The starting design was a 121-residue nanobody (VHH) modelled against a largely helical surface of a DUF47 family protein from Candidatus Scalindua sp.

Target sequence: MNKNEFFKEFHDATEAIEETYEFMLAYAAQGRTDEDESSSPNIRELLLNAEKALLKLTENVGLNDEEIRKIFGIDFENFMKILSNDANKSYCAIKLVLSSQTITSQLIDNLNASIHVRALLTDMFLVDEYTNNFK

Starting binder sequence: QVQLQESGGGLVQAGGSLRLSCAASRSRLSRFTINWYRQPPGMQRELVATIDILGNTNYADSVKGRFTISRDRARNTVYLQMNSLKPEDTGVYYCNATKRSFRYGEEEDYWGQGTQVTVSS

Modelled complex:
């Protein structure tokens, strides 16, 4: 994977996860006790999109450590390993929510309160800001 | 940086209809609350209609029942359907996209250039 492919894939993952988190915050505030699966987008659709992006982050998006370390340095490489672990935490939490028969506002509020998705997004924003100097 | 472009304005007789469009580049409008404002001649800009990211809508009392805001996610476009137009609806109509930025801790706020709507007697 070259530098430009990394930027595109990381950007795409950030957008997917961030969009889902924004929707989760609004959804938690709605007081829903049932789901409207006929809406587009709906909460399941967005959570499935986030799950896909998170899985790629846990798999380190096929990053070639030697080429990226040469460009960004060893401290960056080490942080990306931490980010992948944080992505796995969010991935597992979202999988748990998706296994529920009904995704209520209260369930999403508890997911938000667990802070895994928020913490991951903060990691991703740091990476994005750091790498912006190399674009 | 989000860029917004309104279209669909023009001259129409009282009782007629127009559909305004607001299209975006460099971001998905579904991530924003979209507001339509209008500025009548010689007056301050006023809120007309709102649609949030969950699809909930709200309208100014002066347009309820006549105007409908909607979103087309596939086209990344928000519409304002304006029926039963009155001379009082004359003005420049602006699309405004807002969201509370988690990343930057501040409100994001973008405006289009506006489209003229003129309703003749």
């Amino acid at each position: 994977m070259n530098k430009n492919e990394f930027f595109k894939e990381f950007h795409d993952a950030t957008e997917a996860i961030e969009e889902t988190y924004e929707f989760m915050l609004a959804y938690a505030a709605q007081g829903r006790t049932d789901e409207d699966e006929s809406s587009s987008p709906n909460i399941r659709e967005l959570l499935l999109n986030a799950e896909k992006a998170l899985l790629k982050l846990t798999e380190n998006v096929g990053l070639n450590d030697e080429e990226i370390r040469k460009i960004f340095g060893i401290d960056f490489e080490n942080f990306m390993k931490i980010l992948s672990n944080d992505a796995n935490k969010s991935y597992c939490a979202i999988k748990l929510v998706l296994s529920s028969q009904t995704i209520t506002s209260q369930l999403i509020d508890n997911l938000n309160a667990s802070i895994h998705v928020r913490a991951l997004l903060t990691d991703m924003f740091l990476v994005d800001e750091y790498t912006n100097n190399f674009k | 940086q989000v860029q917004l472009q309104e279209s669909g304005g023009g001259l129409v007789q009282a009782g007629g209809s127009l559909r305004l469009s607001c299209a975006a580049s460099r971001s998905r409008l579904s991530r924003f609350t979209i507001n339509w404002y209008r500025q009548p001649p010689g007056m301050q800009r006023e809120l007309v209609a709102t649609i949030d990211i969950l699809g909930n809508t709200n309208y100014a009392d002066s347009v309820k029942g006549r105007f409908t805001i909607s979103r087309d996610r596939a086209r990344n476009t928000v519409y304002l359907q304006m029926n039963s137009l009155k001379p009082e609806d004359t003005g420049v109509y602006y699309c405004n996209a807002t969201k509370r930025s988690f990343r930057y801790g501040e409100e994001e706020d973008y405006w289009g250039q506006g489209t003229q709507v003129t309703v003749s007697s």

All structures and effects described here were derived from computational predictions, not measurements. Residues are numbered sequentially along each chain, not by an antibody scheme.

Basic binder residues formed salt bridges with the target's glutamates: R28 in CDR1 with E19, R31 in CDR1 with E15, E18 and E22, K99 in CDR3 with E22, and framework R73 with E19 and E45. In CDR2, I53 rested on target A26, and L54 on target F23, A26 and Q30. In CDR3, F102 lay against target Y21, R118, L121 and F125, while R103 leaned on target F125 and paired with D128.

Every substitution was in the binder. Each mutant was built on and compared with the reference, meaning the best design up to that point.

## Mutant 1: R28→K

For R28→K in CDR1, the predicted outcome was a gain of affinity. Lysine kept the positive charge and the salt bridge with target E19. Binder R73 traded its own bridge to E19 for a hydrogen bond to target S40, and binder R31 lost its packing against target E18. These small rearrangements did not clearly explain the gain. The mutant became the reference.

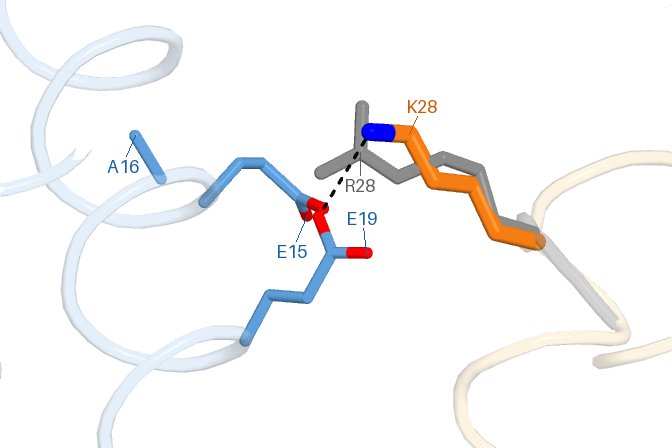
R28→K near target E15, A16 and E19, with the old side chain in gray, the new one in orange and target residues in blue. The close-ups each come from a single predicted structure, whose polar contacts are dashed; some don't hold up in repeat predictions, and the text doesn't count them.

## Mutant 2: F102→N

For the F102→N variant in CDR3, the interface was predicted to be much weaker. Phenylalanine had covered target Y21, R118, L121 and F125, whereas asparagine turned to hydrogen-bond with target E18 and E22. Polar contacts apparently could not compensate for uncovering a largely hydrophobic patch, and F102 was retained.

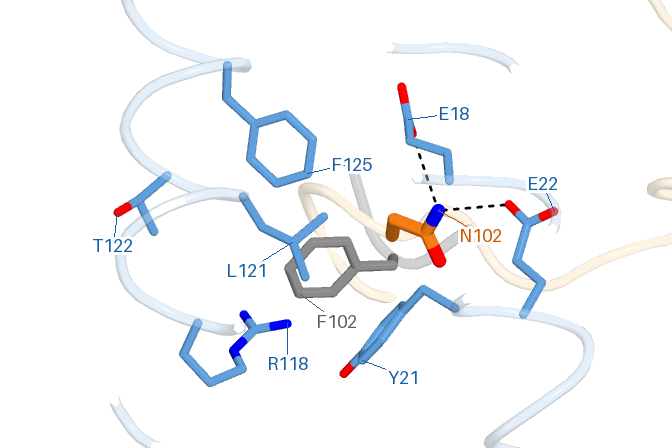
F102→N with target E18, Y21, E22, R118, L121 and F125.

## Mutant 3: R31→Y and L54→Y

Carrying R31→Y in CDR1 and L54→Y in CDR2, the binder was expected to bind far worse than the reference. The mutant could not be placed reliably on the target, so its contacts were unknown. Tyrosine lacks the charge that had paired R31 with target E15, E18 and E22, and is bulkier than L54; either change may have mattered. Neither was kept.

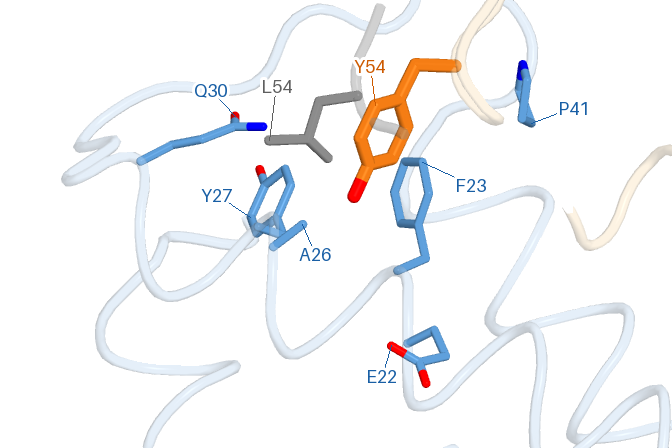
L54→Y with target F23, A26, Y27 and Q30 among the surrounding residues.

## Mutant 4: R31→V and K99→N

R31→V with K99→N in CDR3 gave a large predicted loss of affinity. Valine touched target E19 and E22 but could not replace the arginine's salt bridges, and N99 only grazed E22, the lysine's former partner. Removing positive charge opposite this acidic helix was the likely cause, although the share of each substitution was unresolved. The reference stood.

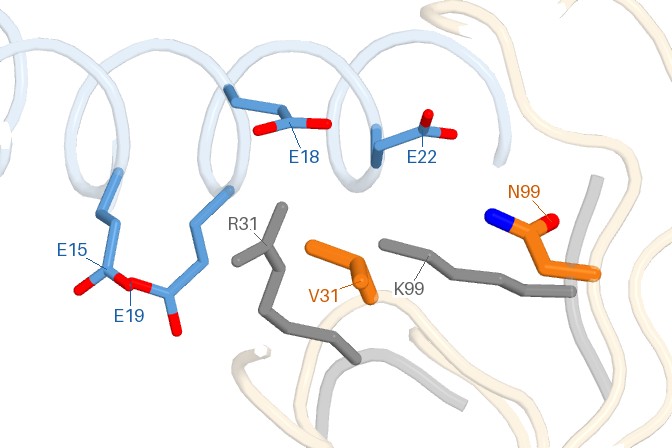
R31→V and K99→N with target E15, E18, E19 and E22.

## Mutant 5: R103→S

With R103→S in CDR3, the modelled interface was far weaker. Arginine had stretched across target F125 to form a salt bridge with D128, while serine scarcely reached F125. The neighbouring binder F102 also lost contact with target R118. The position appeared to need both length and positive charge, and R103 stayed.

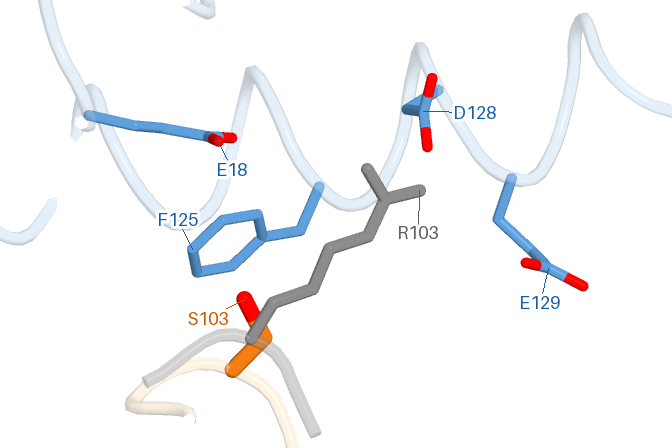
R103→S with target E18, F125, D128 and E129.

## Mutant 6: R100→F and D109→N

Carrying R100→F and D109→N in CDR3, the binder was predicted to bind better than the reference. Neither position made lasting contact with the target before or after. Elsewhere, binder N56 gained a hydrogen bond to target Q30, and binder R103 a salt bridge with target E18. An indirect effect on loop shape was plausible, but could not be assigned to either substitution. Both were carried forward alongside K28.

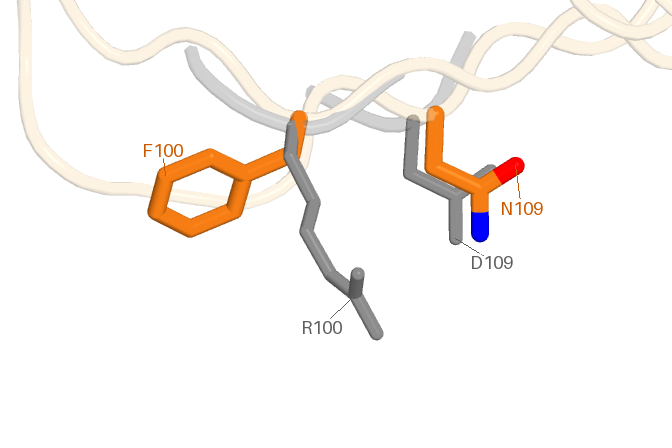
R100→F and D109→N, with no target residue near enough to be drawn.

## Mutant 7: K28→Y and L54→V

For K28→Y with L54→V, the computed outcome was a large loss of affinity. Tyrosine gave up the salt bridge with target E19 and merely brushed E15 and E19. The shorter valine still met target F23, A26 and Q30 but no longer reached Y27. Lost charge and reduced packing may both have contributed, and the pair was discarded.

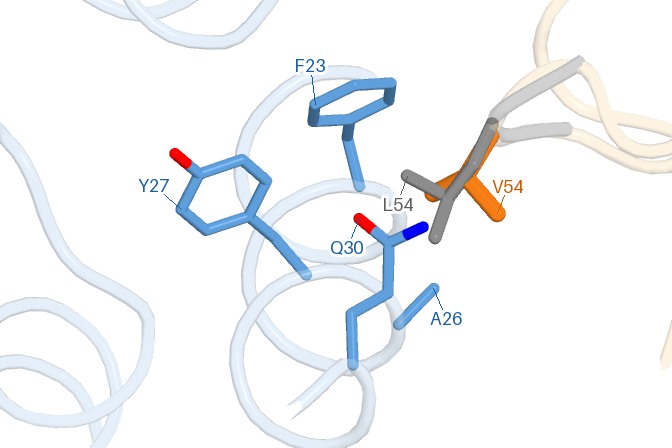
L54→V with target F23, A26, Y27 and Q30.

## Mutant 8: N56→Q and R103→V

For the variant combining N56→Q in CDR2 with R103→V, the predicted interface was much weaker. Glutamine did not preserve the hydrogen bond to target Q30. Valine stayed against target F125 but lost the salt bridges with E18 and D128. The result agreed with mutant 5, though the cost of Q56 could not be separated. The reference was unchanged.

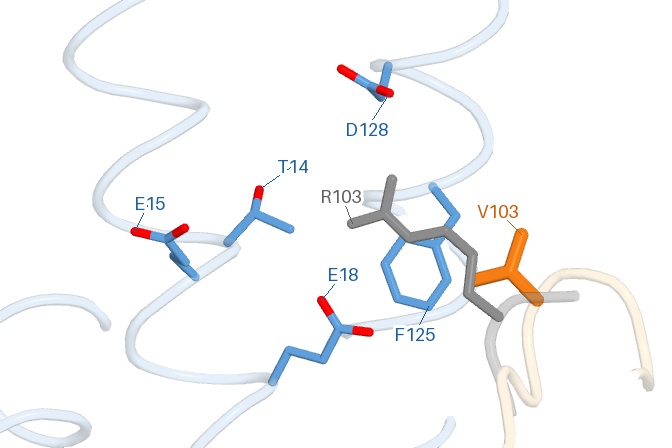
R103→V with target T14, E15, E18, F125 and D128.

## Mutant 9: R31→K and L54→I

With R31→K and L54→I, the binder was expected to bind worse than the reference. Isoleucine met the same target residues as leucine. Lysine, despite its charge, only rested on target E19 and lost the bridges to E15, E18 and E22. This suggested that arginine's broad guanidinium group spans the glutamates better, although an effect of isoleucine's shape was not excluded. Neither was adopted.

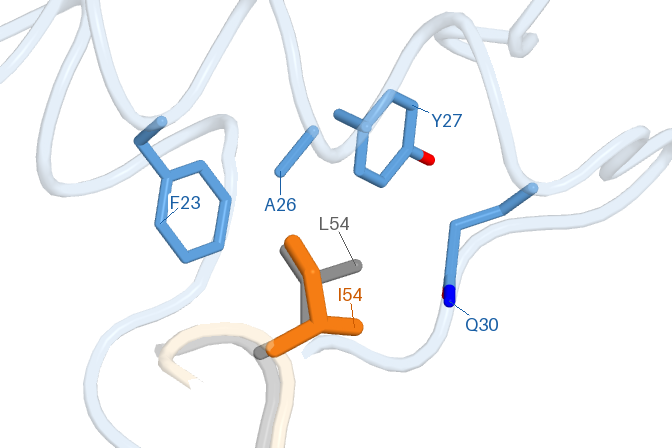
L54→I with target F23, A26, Y27 and Q30.

## Mutant 10: S30→D and R31→G

S30→D with R31→G, both in CDR1, produced a large predicted drop in affinity. Serine had lightly touched target E19, and aspartate now placed a like charge beside it. Glycine removed the salt bridges with target E15, E18 and E22. Repulsion probably compounded the lost attraction, and the mutant was set aside.

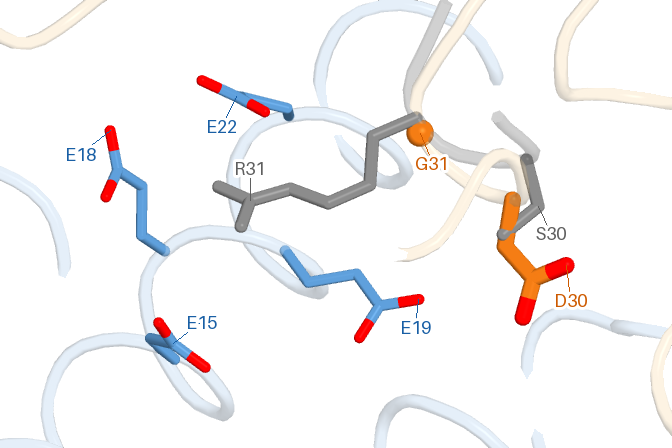
S30→D and R31→G with target E15, E18, E19 and E22.

## Mutant 11: I53→T and L54→F

For the CDR2 variant with I53→T and L54→F, the computed interface was weaker. Isoleucine had sat against target F23 and A26, whereas the smaller, more polar threonine made only marginal contact with F23. Phenylalanine kept leucine's partners, so the contacts pointed tentatively to position 53. The reference was retained.

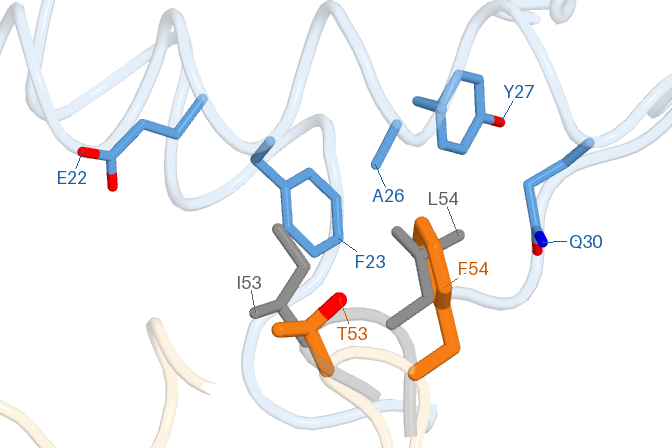
I53→T and L54→F with target E22, F23, A26, Y27 and Q30.

## Mutant 12: L54→K

Carrying L54→K, the binder was predicted to bind far worse than the reference. Lysine abandoned leucine's contacts with target F23, A26 and Y27 and only skimmed Q30, which also lost its hydrogen bond with binder N56. Positive charge, useful opposite the glutamates, seemed poorly suited to this nonpolar patch. L54 was kept.

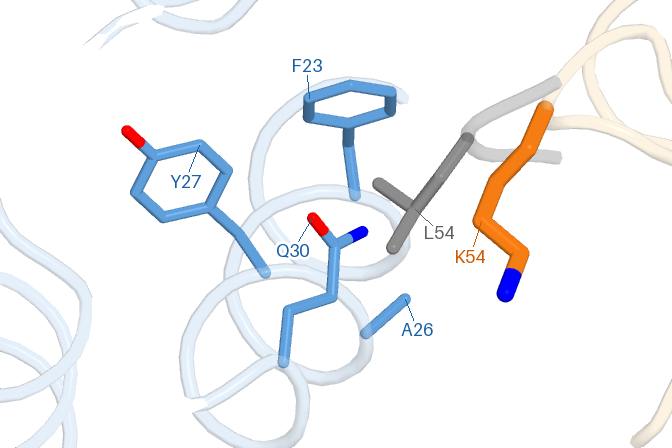
L54→K with target F23, A26, Y27 and Q30.

## Mutant 13: R103→Y

For R103→Y, the predicted outcome was a large loss of affinity. Tyrosine maintained contact with target F125 but could not form the salt bridges with E18 and D128. Together with the serine and valine mutants, this implied that packing without charge was insufficient here, even with a large side chain. Arginine remained.

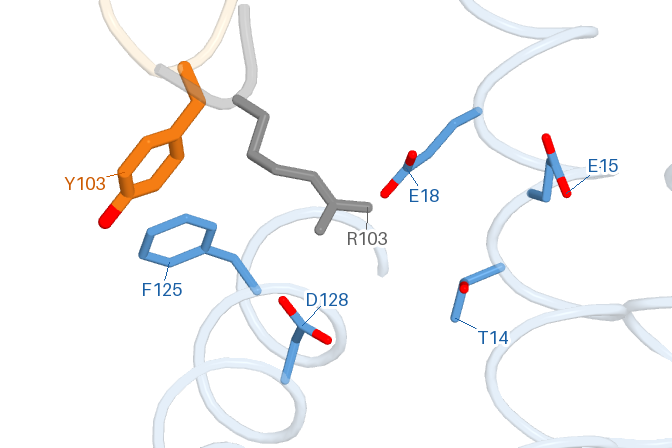
R103→Y with target T14, E15, E18, F125 and D128.

## Mutant 14: I53→V and F102→W

With I53→V and F102→W, the modelled interface was far weaker. Valine hardly reached target F23 and A26, on which isoleucine had rested. Tryptophan kept target Y21 but lost phenylalanine's contacts with E18, R118, L121 and F125. One side chain may have been too short and the other too bulky, but their effects were not separable. Both were dropped.

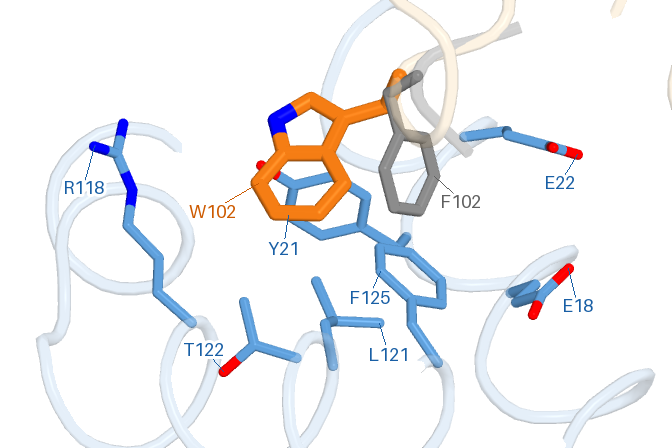
F102→W with target E18, Y21, R118, L121 and F125 among the nearby residues.

## Mutant 15: L54→F

Carrying L54→F alone, the binder was expected to bind about as well as the reference. The ring preserved contact with target F23, A26, Y27 and Q30, although some contacts elsewhere lapsed, including the hydrogen bond from binder N56. Position 54 thus appeared to tolerate a larger hydrophobic residue, implicating I53→T in the loss predicted for mutant 11. The reference kept leucine.

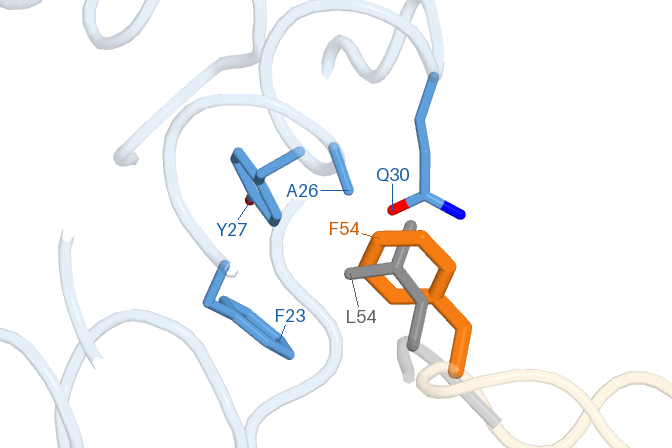
L54→F with target F23, A26, Y27 and Q30.

## Mutant 16: F32→Y and F102→I

F32→Y in CDR1 with F102→I gave a predicted gain of affinity. Position 32 had no persistent target contact in either form. Isoleucine held target Y21 and R118 but relinquished E18, L121 and F125. Binder K99 added packing against target E22, while binder R103 lost its bridge to target E18. The contacts did not account for the gain, and neither substitution was tested alone. Both entered the reference.

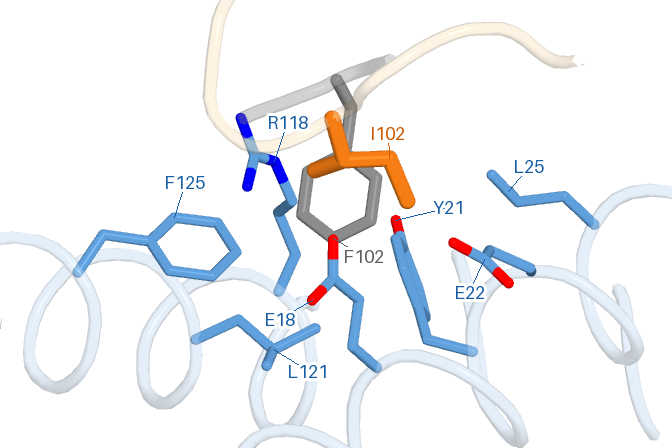
F102→I with target E18, Y21, E22, L25, R118, L121 and F125.

## Mutant 17: I102→W and R103→V

For the variant with I102→W and R103→V, the interface was predicted to be much weaker. Tryptophan kept target Y21 and R118, added L25, L121 and F125, and hydrogen-bonded to E18. Valine retained target F125 but lost the salt bridge with D128. That loss was a likely contributor, given the earlier results at position 103, though tryptophan may also have fitted poorly despite its wider contacts. Neither was kept.

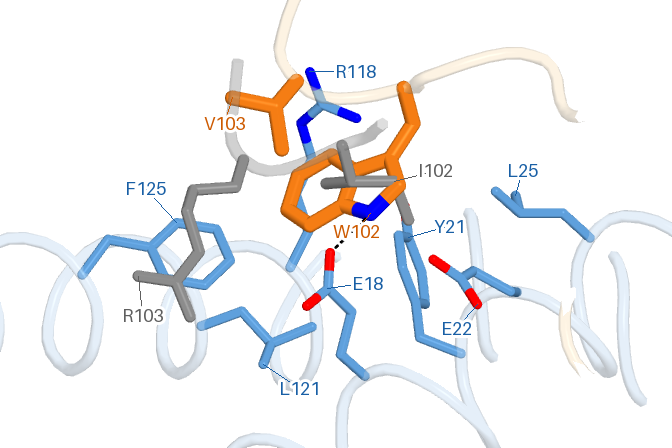
I102→W and R103→V with target E18, Y21, E22, L25, R118, L121 and F125.

## The resulting design and the target's preferences

Mutant 16 was the best design overall, carrying R28→K, F32→Y, R100→F, F102→I and D109→N. It was predicted to bind far better than the starting design, and its interface was modelled with confidence.

Final binder sequence: QVQLQESGGGLVQAGGSLRLSCAASRSKLSRYTINWYRQPPGMQRELVATIDILGNTNYADSVKGRFTISRDRARNTVYLQMNSLKPEDTGVYYCNATKFSIRYGEEENYWGQGTQVTVSS

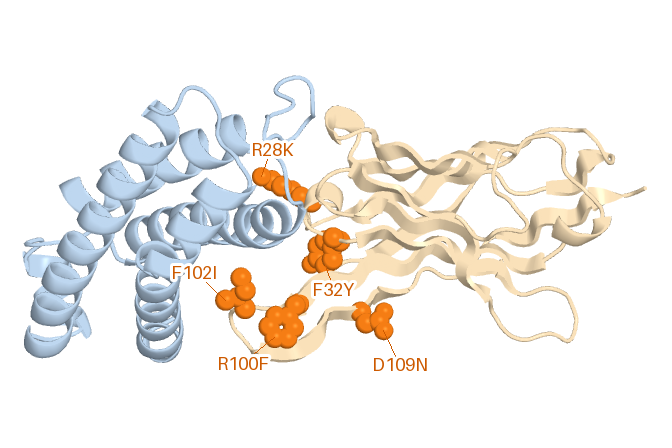
The whole final complex, with the target in pale blue, the binder in pale orange and side chains that differ from the start as orange spheres.

The predictions favored positive charge opposite the target's acidic residues: binder K28 at E19, R31 across E15, E18 and E22, K99 at E22, and R103 reaching over F125 to D128. The evidence was most direct for R103, since R31 and K99 were changed only in combinations. Binder R73, paired with target E45, was never varied.

They also favored hydrophobic side chains of suitable size on the nonpolar patches: isoleucine at binder position 53 against target F23 and A26, leucine or phenylalanine at 54 against target F23, A26, Y27 and Q30, and isoleucine (tested with Y32) or phenylalanine at 102 against target Y21 and R118. Binder N56 added a hydrogen bond to target Q30. Binder Y32, F100 and N109 accompanied predicted gains without steadily touching the target.

The predictions argued against neutral residues at binder positions 31 and 103, lysine at 54, and small polar residues at 53 or 102. Less certainly, they disfavored lysine at 31, tryptophan at 102 and an acidic residue beside target E19.